Replacing residues in a minibinder against a nuclear transport factor 2 family protein

The target was a nuclear transport factor 2 family protein from the Bacteroidota/Chlorobiota group.

Target sequence: MTLLERAQHLQDLASSGETIFEAIDTYYADDVEVVEATGETFHGRETQAGRVQEWIESVEAIHGGGLTAIAAHETAEGTGVVFAETTTDVTFKGAPRTQFDEVAVQRWEGGKVVHERFYYPTAGMNDGA

Starting minibinder sequence: QRFKLPDPKVPKVGQGYIYYTEEDEEIAIMINTKGNLVVLPLDPDGKLIAVTINLGADADSITEEEFEEKLEKALDRIEELEAQ

Computed backbone of the complex, before any changes:
């Protein structure tokens, strides 16, 4: 499998609450580092699995969303950089419906994500005037 | 020339590429399924800056010249934001 194919499969598994933990078990390194858009950093696959579980529990309803773009640059088998943009249309418990976009930059080594950083896209030249 | 070879090429909608500048900075360039050009430098010490440009109804058929113009605008905008 190419790096892009691995990254796409991770995104396919991550698109459902039924398979998101399989995505984590399959593709996240045990000692993965995850940096949120706020700059807050988390260490370890088990920590990420717990944070995903908390997110799922905070959700009232998913209205739509998914992967909107994906790119990869492979430097060796299963090694390189992956870039994925997603959109999420969701209602959290106790909050109004919202929609947000998110970019994940993943560094892969040997078929596993070892570092993942999230970004929120900043305002563009033509976004939402 | 901002980028090492190969030069950035027009991505398919929903796809993109990661390019390296002459200074070895990583920049992701993609067209998303909403029809926007997205340009994001992957600088670990830099600000969280992404520039999006709406390409309009013809995002699937953008010309190379049009892409290069919009990409240049996005890169200039990133430089402005990084300066502040």
């Amino acid at each position: 499998m190419t790096l892009l194919e691995r990254a796409q499969h991770l995104q396919d598994l991550a698109s459902s609450g039924e398979t998101i933990f399989e995505a984590i078990d399959t593709y996240y390194a045990d000692d993965v580092e995850v940096v949120e858009a706020t700059g807050e950093t988390f260490h370890g696959r088990e920590t990420q699995a717990g944070r995903v579980q908390e997110w799922i529990e905070s959700v009232e309803a998913i209205h739509g969303g998914g992967l909107t773009a994906i790119a990869a640059h492979e430097t060796a088998e299963g090694t390189g950089v992956v870039f994925a943009e997603t959109t999420t249309d969701v209602t959290f418990k106790g909050a109004p419906r919202t929609q947000f976009d998110e970019v994940a930059v993943q560094r892969w080594e040997g078929g596993k994500v070892v570092h993942e950083r999230f970004y929120y896209p900043t305002a563009g030249m033509n976004d939402g005037a | 020339q901002r980028f090492k070879l190969p030069d950035p090429k027009v991505p398919k909608v929903g796809q993109g590429y990661i390019y390296y500048t002459e200074e070895d900075e990583e920049i992701a360039i993609m067209i998303n399924t909403k029809g926007n050009l997205v340009v994001l430098p992957l600088d670990p010490d830099g600000k969280l800056i992404a520039v999006t440009i709406n390409l309009g109804a013809d995002a699937d058929s953008i010309t190379e010249e049009e892409f290069e113009e919009k990409l240049e605008k996005a890169l200039d905008r990133i430089e402005e934001l990084e300066a502040q």

Every structure and binding outcome described here was predicted by computation rather than measured.

The first trial combined G14L and K34T. The binder's G14 formed a backbone hydrogen bond with target I70, while K34 lay against target T87 and made a salt bridge with D101. The pair was expected to reduce affinity, so the starting design remained the running best. No reliable binding pose emerged. Leucine may have crowded the paired backbones, and threonine could not supply lysine's positive charge, but the effects could not be separated.

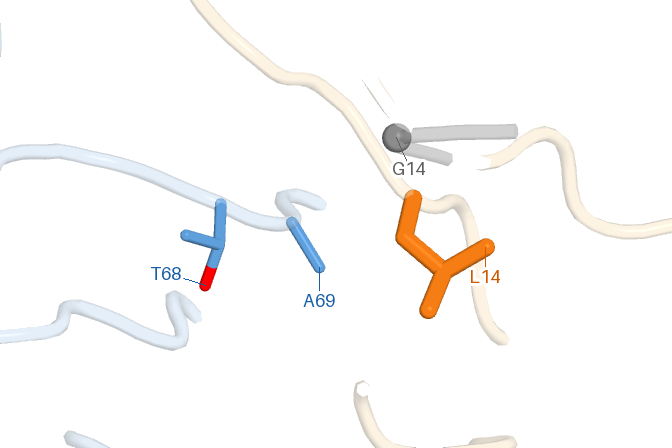
G14L near target T68 and A69, with the old side chain in gray, the new one in orange and target residues in blue. These views use one predicted model apiece and draw its polar contacts as dashes; some don't hold up in repeat predictions, and the text doesn't count them.

The second trial made P6A, in a loop without steady target contact, and A50S, where the binder's fourth strand rested on target P121. These replacements were expected to enhance affinity, and both entered the running best. A6 stayed clear of the target, S50 grazed target M125, and binder K73 lost its contact with M125. Serine added a hydroxyl with little bulk, but the contacts did not explain the gain.

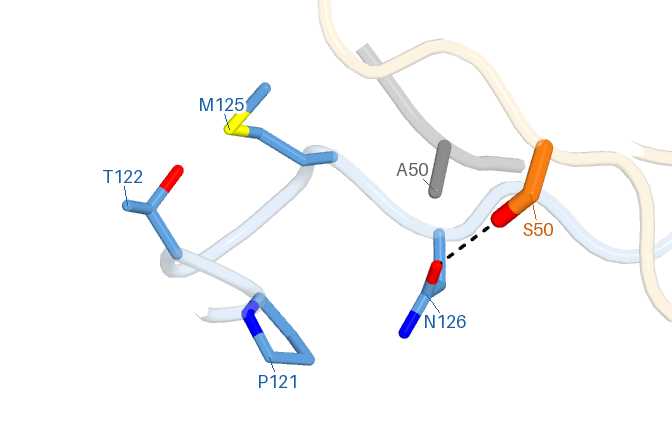
A50S with target P121, T122, M125 and N126.

Next came M30P, replacing a second-strand methionine that lay against target A69 and F83. It was expected to reduce affinity sharply and was dropped. The variant could not be placed confidently on the target. Proline lacks a backbone NH and fits poorly within a sheet, so it probably distorted the strand while also removing methionine's hydrophobic reach.

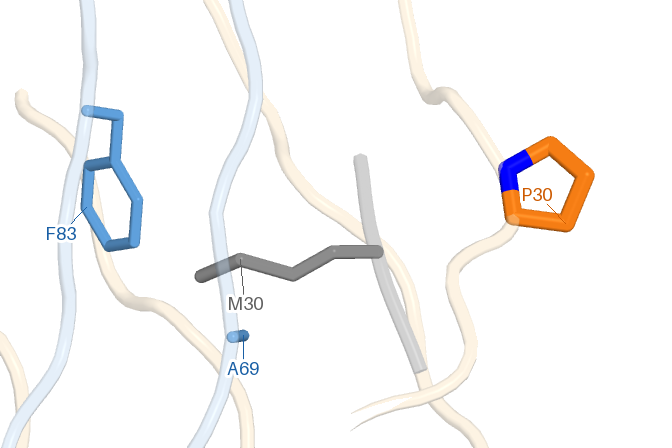
M30P laid onto the earlier design's pose, beside target A69 and F83.

Trial 4 paired N32Q with K73L. Binder N32 touched target T68 and hydrogen-bonded to E85, whereas K73, in the helix, no longer had a steady partner. A large reduction in affinity was expected, and neither was kept. The pose became uncertain. Glutamine carries the same amide as asparagine one carbon farther out, which may have spoiled the hydrogen bond, although the helix replacement could also have contributed.

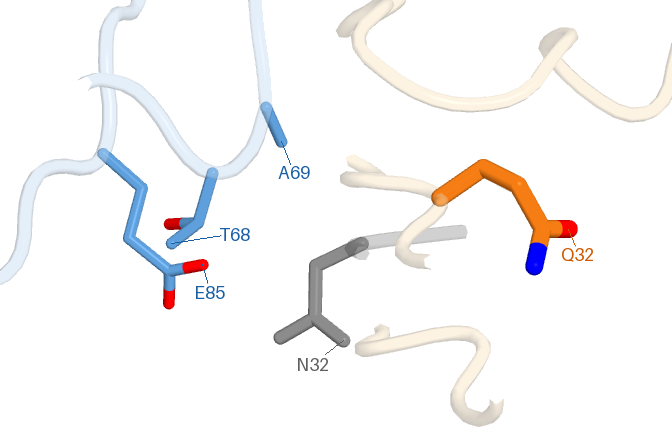
N32Q laid onto the earlier design's pose, beside target T68, A69 and E85.

G16N was then tried alone. This glycine in the binder's first strand shared a backbone hydrogen bond with target I70. The replacement was expected to reduce affinity greatly and was discarded. No dependable complex was predicted, suggesting that the backbones approached too closely here to leave room for asparagine's side chain.

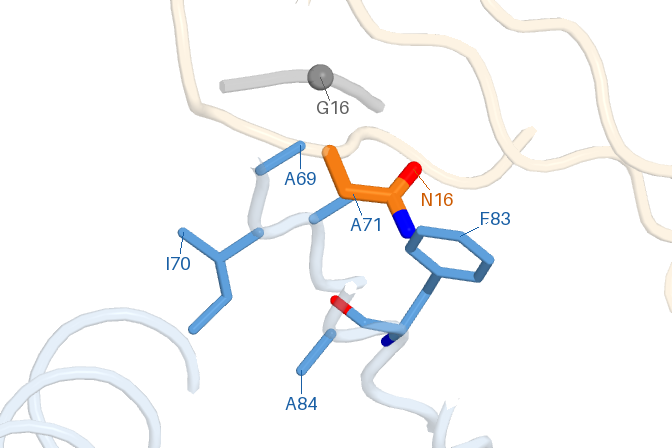
G16N laid onto the earlier design's pose, among target A69, I70, A71, F83 and A84.

Trial 6 introduced I18V and I49L. Binder I18 sat against target A71, A72, H73, V81 and V82, while I49, in the fourth strand, had no lasting target contact. Together they were expected to enhance affinity greatly, and both were carried forward. V18 kept A71, A72 and H73 but exchanged V81 and V82 for F83, and L49 remained off the interface. Elsewhere, binder L48 gained target V103 and binder M30 lost F83. The smaller valine may have let the surfaces settle together, or leucine may have suited the binder's fold better.

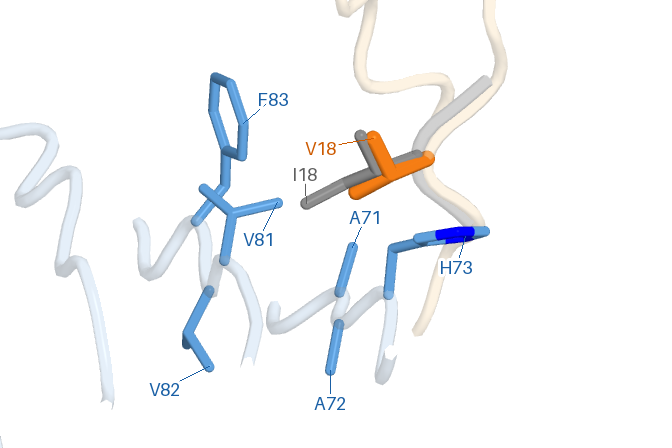
I18V with target A71, A72, H73, V81, V82 and F83.

The seventh trial, A28I, enlarged a second-strand residue that rested on target F83. It was expected to reduce affinity substantially and was set aside. I28 still touched F83, but binder V18 lost target A71 and A72. The branched side chain probably acted as a wedge, holding the neighboring strand away from the target.

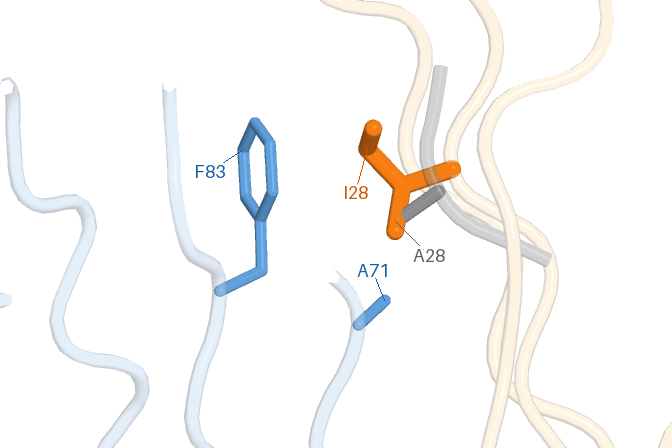
A28I beside target A71 and F83.

L40V and I53K followed. Binder L40, in the third strand, contacted target F83 and V103, and I53, in the fourth, had no steady contact at this stage. Affinity was expected to stay about the same, so the running best stood. V40 retained both partners, K53 reached target D127, and binder V38 gained target E85. A shorter hydrophobic residue apparently sufficed at position 40, though opposing effects of the two replacements could have canceled.

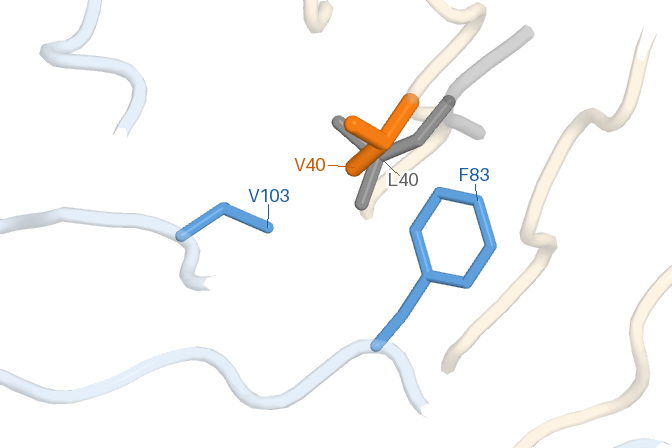
L40V beside target F83 and V103.

Trial 9 made the single replacement T21A, at a first-strand position with no steady target contact. It was expected to enhance affinity markedly and became part of the running best. A21 did not engage the target either, but binder T52 regained a backbone hydrogen bond with target M125, and binder I53 and R77 again lay against that methionine. The benefit was presumably indirect, perhaps through a small adjustment of the binder's sheet.

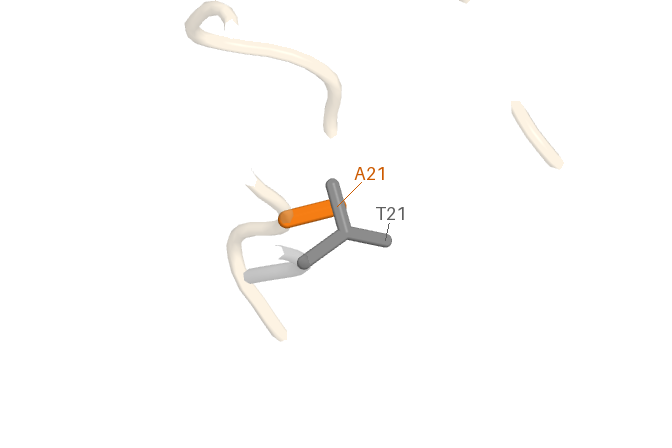
T21A, with no target residue close enough to be drawn.

In trial 10, Y17V accompanied A28W. Binder Y17 only brushed target A71, while A28 sat on F83. The combination was expected to reduce affinity severely and was not retained. It gave no trustworthy pose. Since isoleucine had already seemed too large at position 28, tryptophan plausibly crowded it further, although losing the tyrosine may also have mattered.

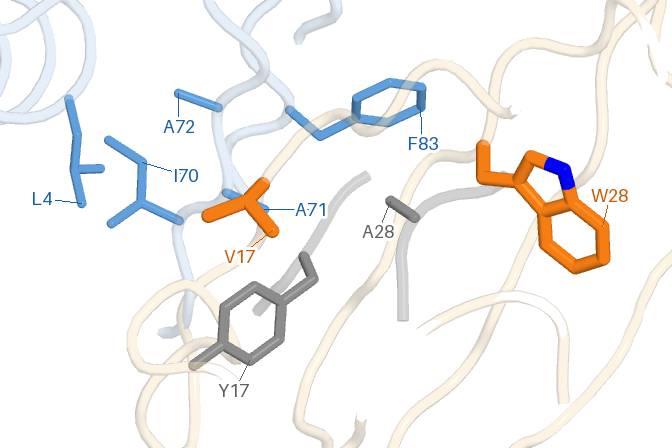
A28W and Y17V laid onto the earlier design's pose, near target L4, I70, A71, A72 and F83.

The next trial installed phenylalanines through Q15F and G46F. Binder Q15 had marginal contact with target I70, and the backbone of G46, in a loop, hydrogen-bonded to target Y119. A steep reduction in affinity was expected, leaving the running best unchanged. The binder's placement was no longer reliable. Glycine permits backbone angles that other residues resist, so G46F may have reshaped the loop, but a ring at position 15 could also have disturbed the strand pairing.

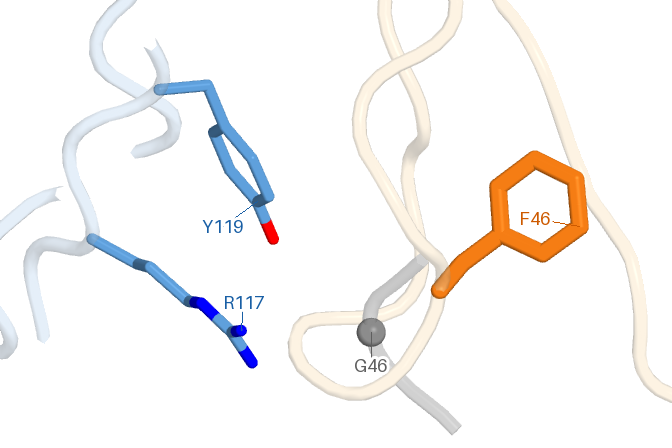
G46F laid onto the earlier design's pose, beside target R117 and Y119.

Trial 12 tested D43T, at a binder loop position without a steady target partner. It was expected to leave affinity essentially unchanged and was not adopted. T43 also stayed off the target. Binder S50 lost the contact it had by then made with target P121, and binder T52 and I53 let go of M125. That these losses carried no clear cost suggested that this edge of the interface had some freedom.

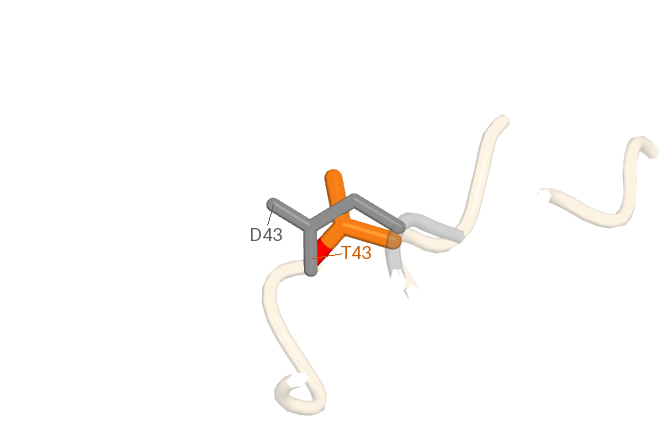
D43T, with no target residue close enough to be drawn.

L49I then restored the starting residue at a position where leucine made no steady target contact. This reversal was expected to reduce affinity greatly, so leucine stayed. I49 skimmed target T122 and binder E26 gained target V81, neither of which explained the decline. Isoleucine branches closer to the backbone than leucine and may have fitted the fold differently. The result implied that I49L had contributed to the gain in trial 6.

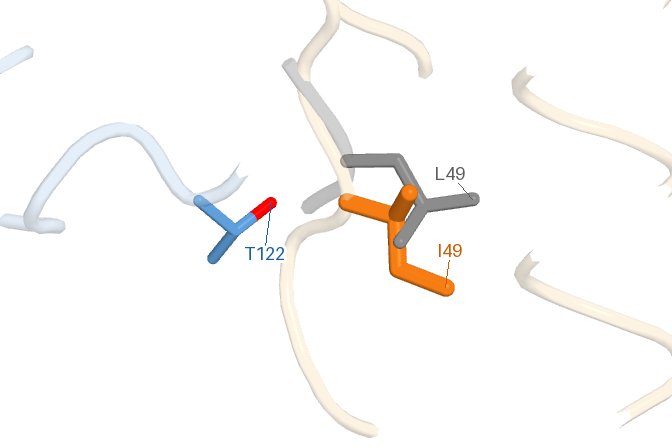
L49I beside target T122.

Trial 14 made E68Y in the binder's helix, where the glutamate had no lasting contact with the target. Affinity was expected to be much reduced, and the replacement was left behind. Y68 found no target partner either, so the contacts offered no explanation. Exchanging a charged, helix-friendly residue for an aromatic one may have affected the binder itself.

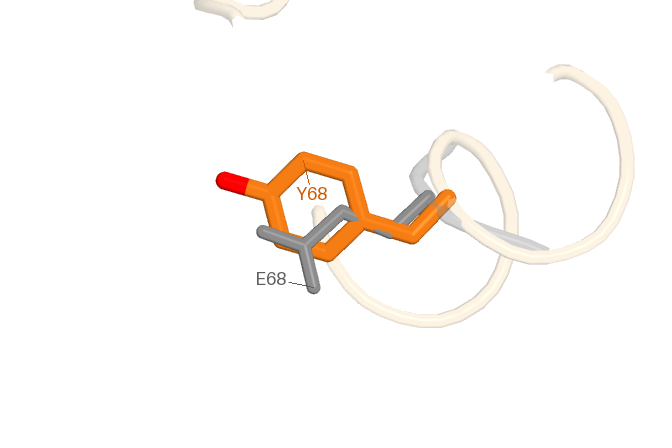
E68Y, with no target residue close enough to be drawn.

E26H and N54S were tried together next. Binder E26, in the second strand, formed a salt bridge with target R107, and N54, in the fourth, lightly touched target N126. Little change in affinity was expected, and the running best was kept. H26 lay against target V81 and F83, S54 had no steady partner, and binder S50, T52 and I53 lost their contacts with target P121 and M125. Packing by the histidine ring may have compensated for the missing salt bridge.

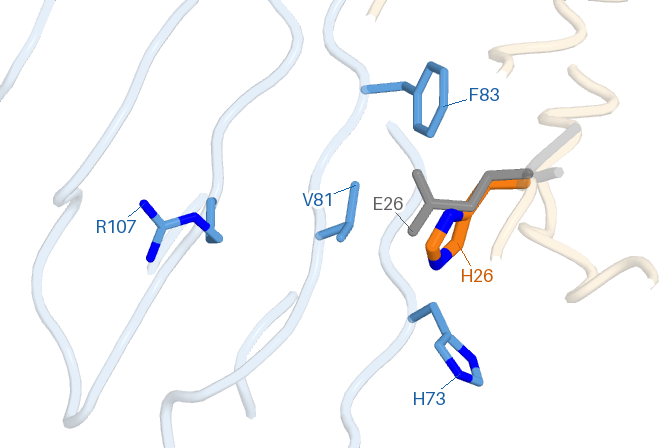
E26H with target H73, V81, F83 and R107.

Trial 16 combined V18I with N54Y. Binder V18 nestled against target A71, A72, H73 and F83, while N54 grazed N126. The pair was expected to reduce affinity considerably and was dropped. I18 added target V81 and V82 to valine's partners, and Y54 had no steady contact. Farther away, binder K34 lost target T87, G46 its hydrogen bond to Y119, and S50 its contact with P121. The larger residue at position 18 may have shifted the whole binder, though the tyrosine could have been responsible.

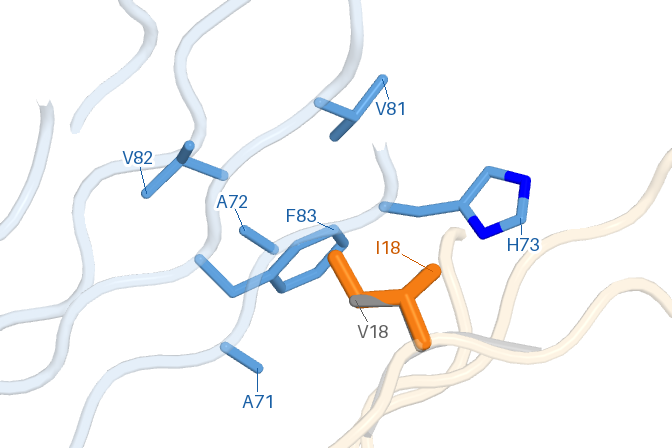
V18I with target A71, A72, H73, V81, V82 and F83.

S50A followed, returning the binder serine that rested on target P121 to its original alanine. It was expected to reduce affinity strongly, and serine was retained. A50 made only glancing contact with target P121, A123 and G124. The hydroxyl apparently helped the strand sit against this target loop, although no hydrogen bond to the target was identified. This supported a role for A50S in the second trial's gain.

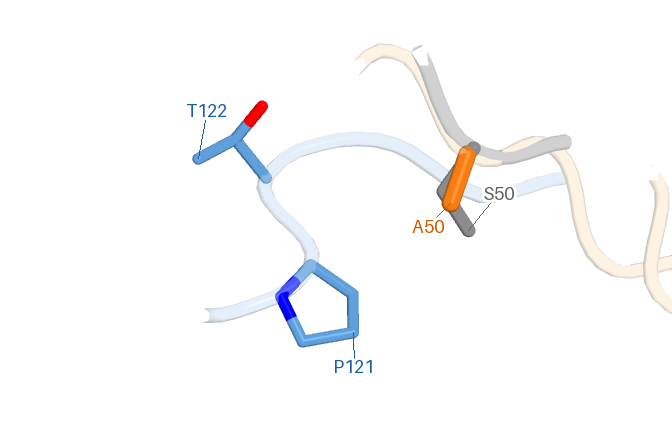
S50A beside target P121 and T122.

Trial 18 introduced charges with V18E and L42R. Binder V18 contacted target A71, A72, H73 and F83, and L42, in the third strand, lay on target F83 and V105. The replacements were expected to bring a large reduction in affinity and were not kept. E18 touched only H73, hydrogen-bonding to its backbone and side chain, while R42 kept leucine's partners. The binder's E26 salt bridge, S50 packing and T52 backbone hydrogen bond disappeared. Charged groups shed water at a cost, which the new hydrogen bonds probably failed to repay on this largely nonpolar surface.

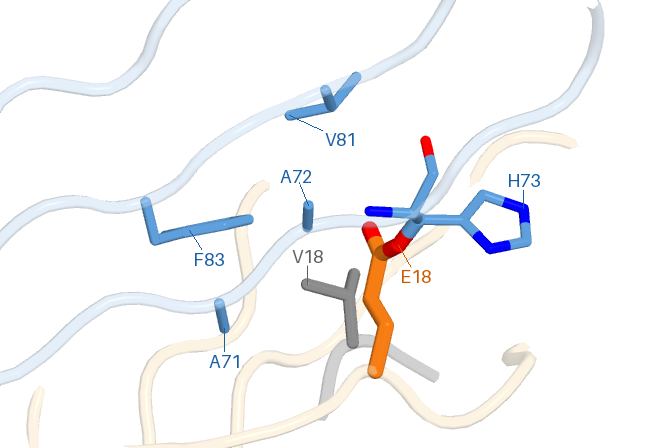
V18E with target A71, A72, H73, V81 and F83.

Trial 19 made V38F and I53L. Binder V38, in the third strand, was in slight contact with target E85, and I53 leaned on target M125. Affinity was expected to be greatly reduced, and neither replacement was adopted. No convincing pose remained. Because position 53 had earlier accepted lysine, the bulky ring at position 38 seemed the likelier cause, though it was never tested alone.

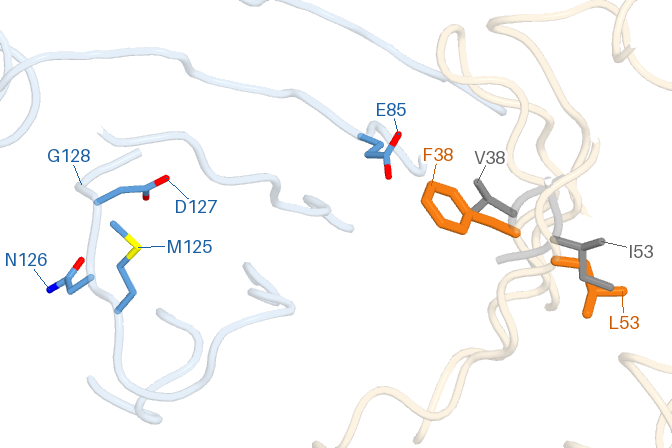
I53L and V38F laid onto the earlier design's pose, near target E85, M125, N126, D127 and G128.

The best design overall came from trial 9 and carried P6A, I18V, T21A, I49L and A50S. Its interface was predicted with confidence, and it was expected to have much higher affinity than the starting design.

Final minibinder sequence: QRFKLADPKVPKVGQGYVYYAEEDEEIAIMINTKGNLVVLPLDPDGKLLSVTINLGADADSITEEEFEEKLEKALDRIEELEAQ

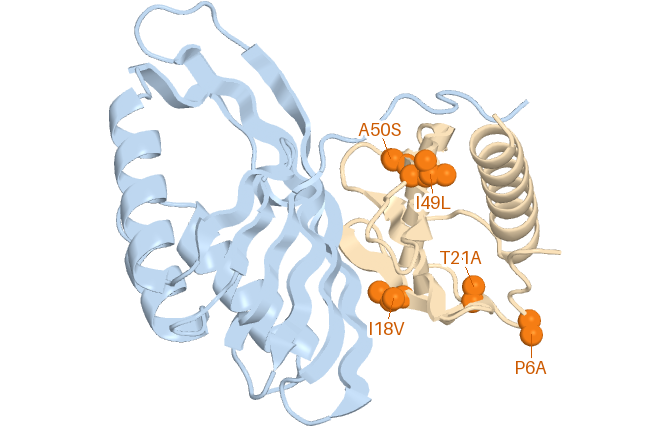
The final complex, with the target in pale blue, the binder in pale orange and side chains that differ from the start as orange spheres.

For this target, the predictions favored a binder sheet that paired closely with the target's backbone, through binder G14 and G16 at target I70 and binder T33 at target T68. Glycine was the preferred residue at position 16, and probably at 14. Around target F83 they favored compact hydrophobic side chains: alanine at binder position 28, probably valine at 18, and leucine or valine at 40. Binder M30 covered target A69 to A71, L42 covered F83 and V105, L48 covered V103 and Y119, and Y20 lay against H73.

The favored polar contacts joined binder N32 to target E85, K34 to D101, and the G46 backbone to Y119. Binder E26 paired with target R107, though histidine appeared tolerable there. Serine was preferred at binder position 50, beside target P121, while the contacts with target M125 seemed more dispensable. Away from the interface, the predictions favored binder A21, L49 and E68. They argued against proline at position 30, extra bulk at 16 or 28 and, less cleanly, large rings at 38 or 46 and charges at 18 or 42.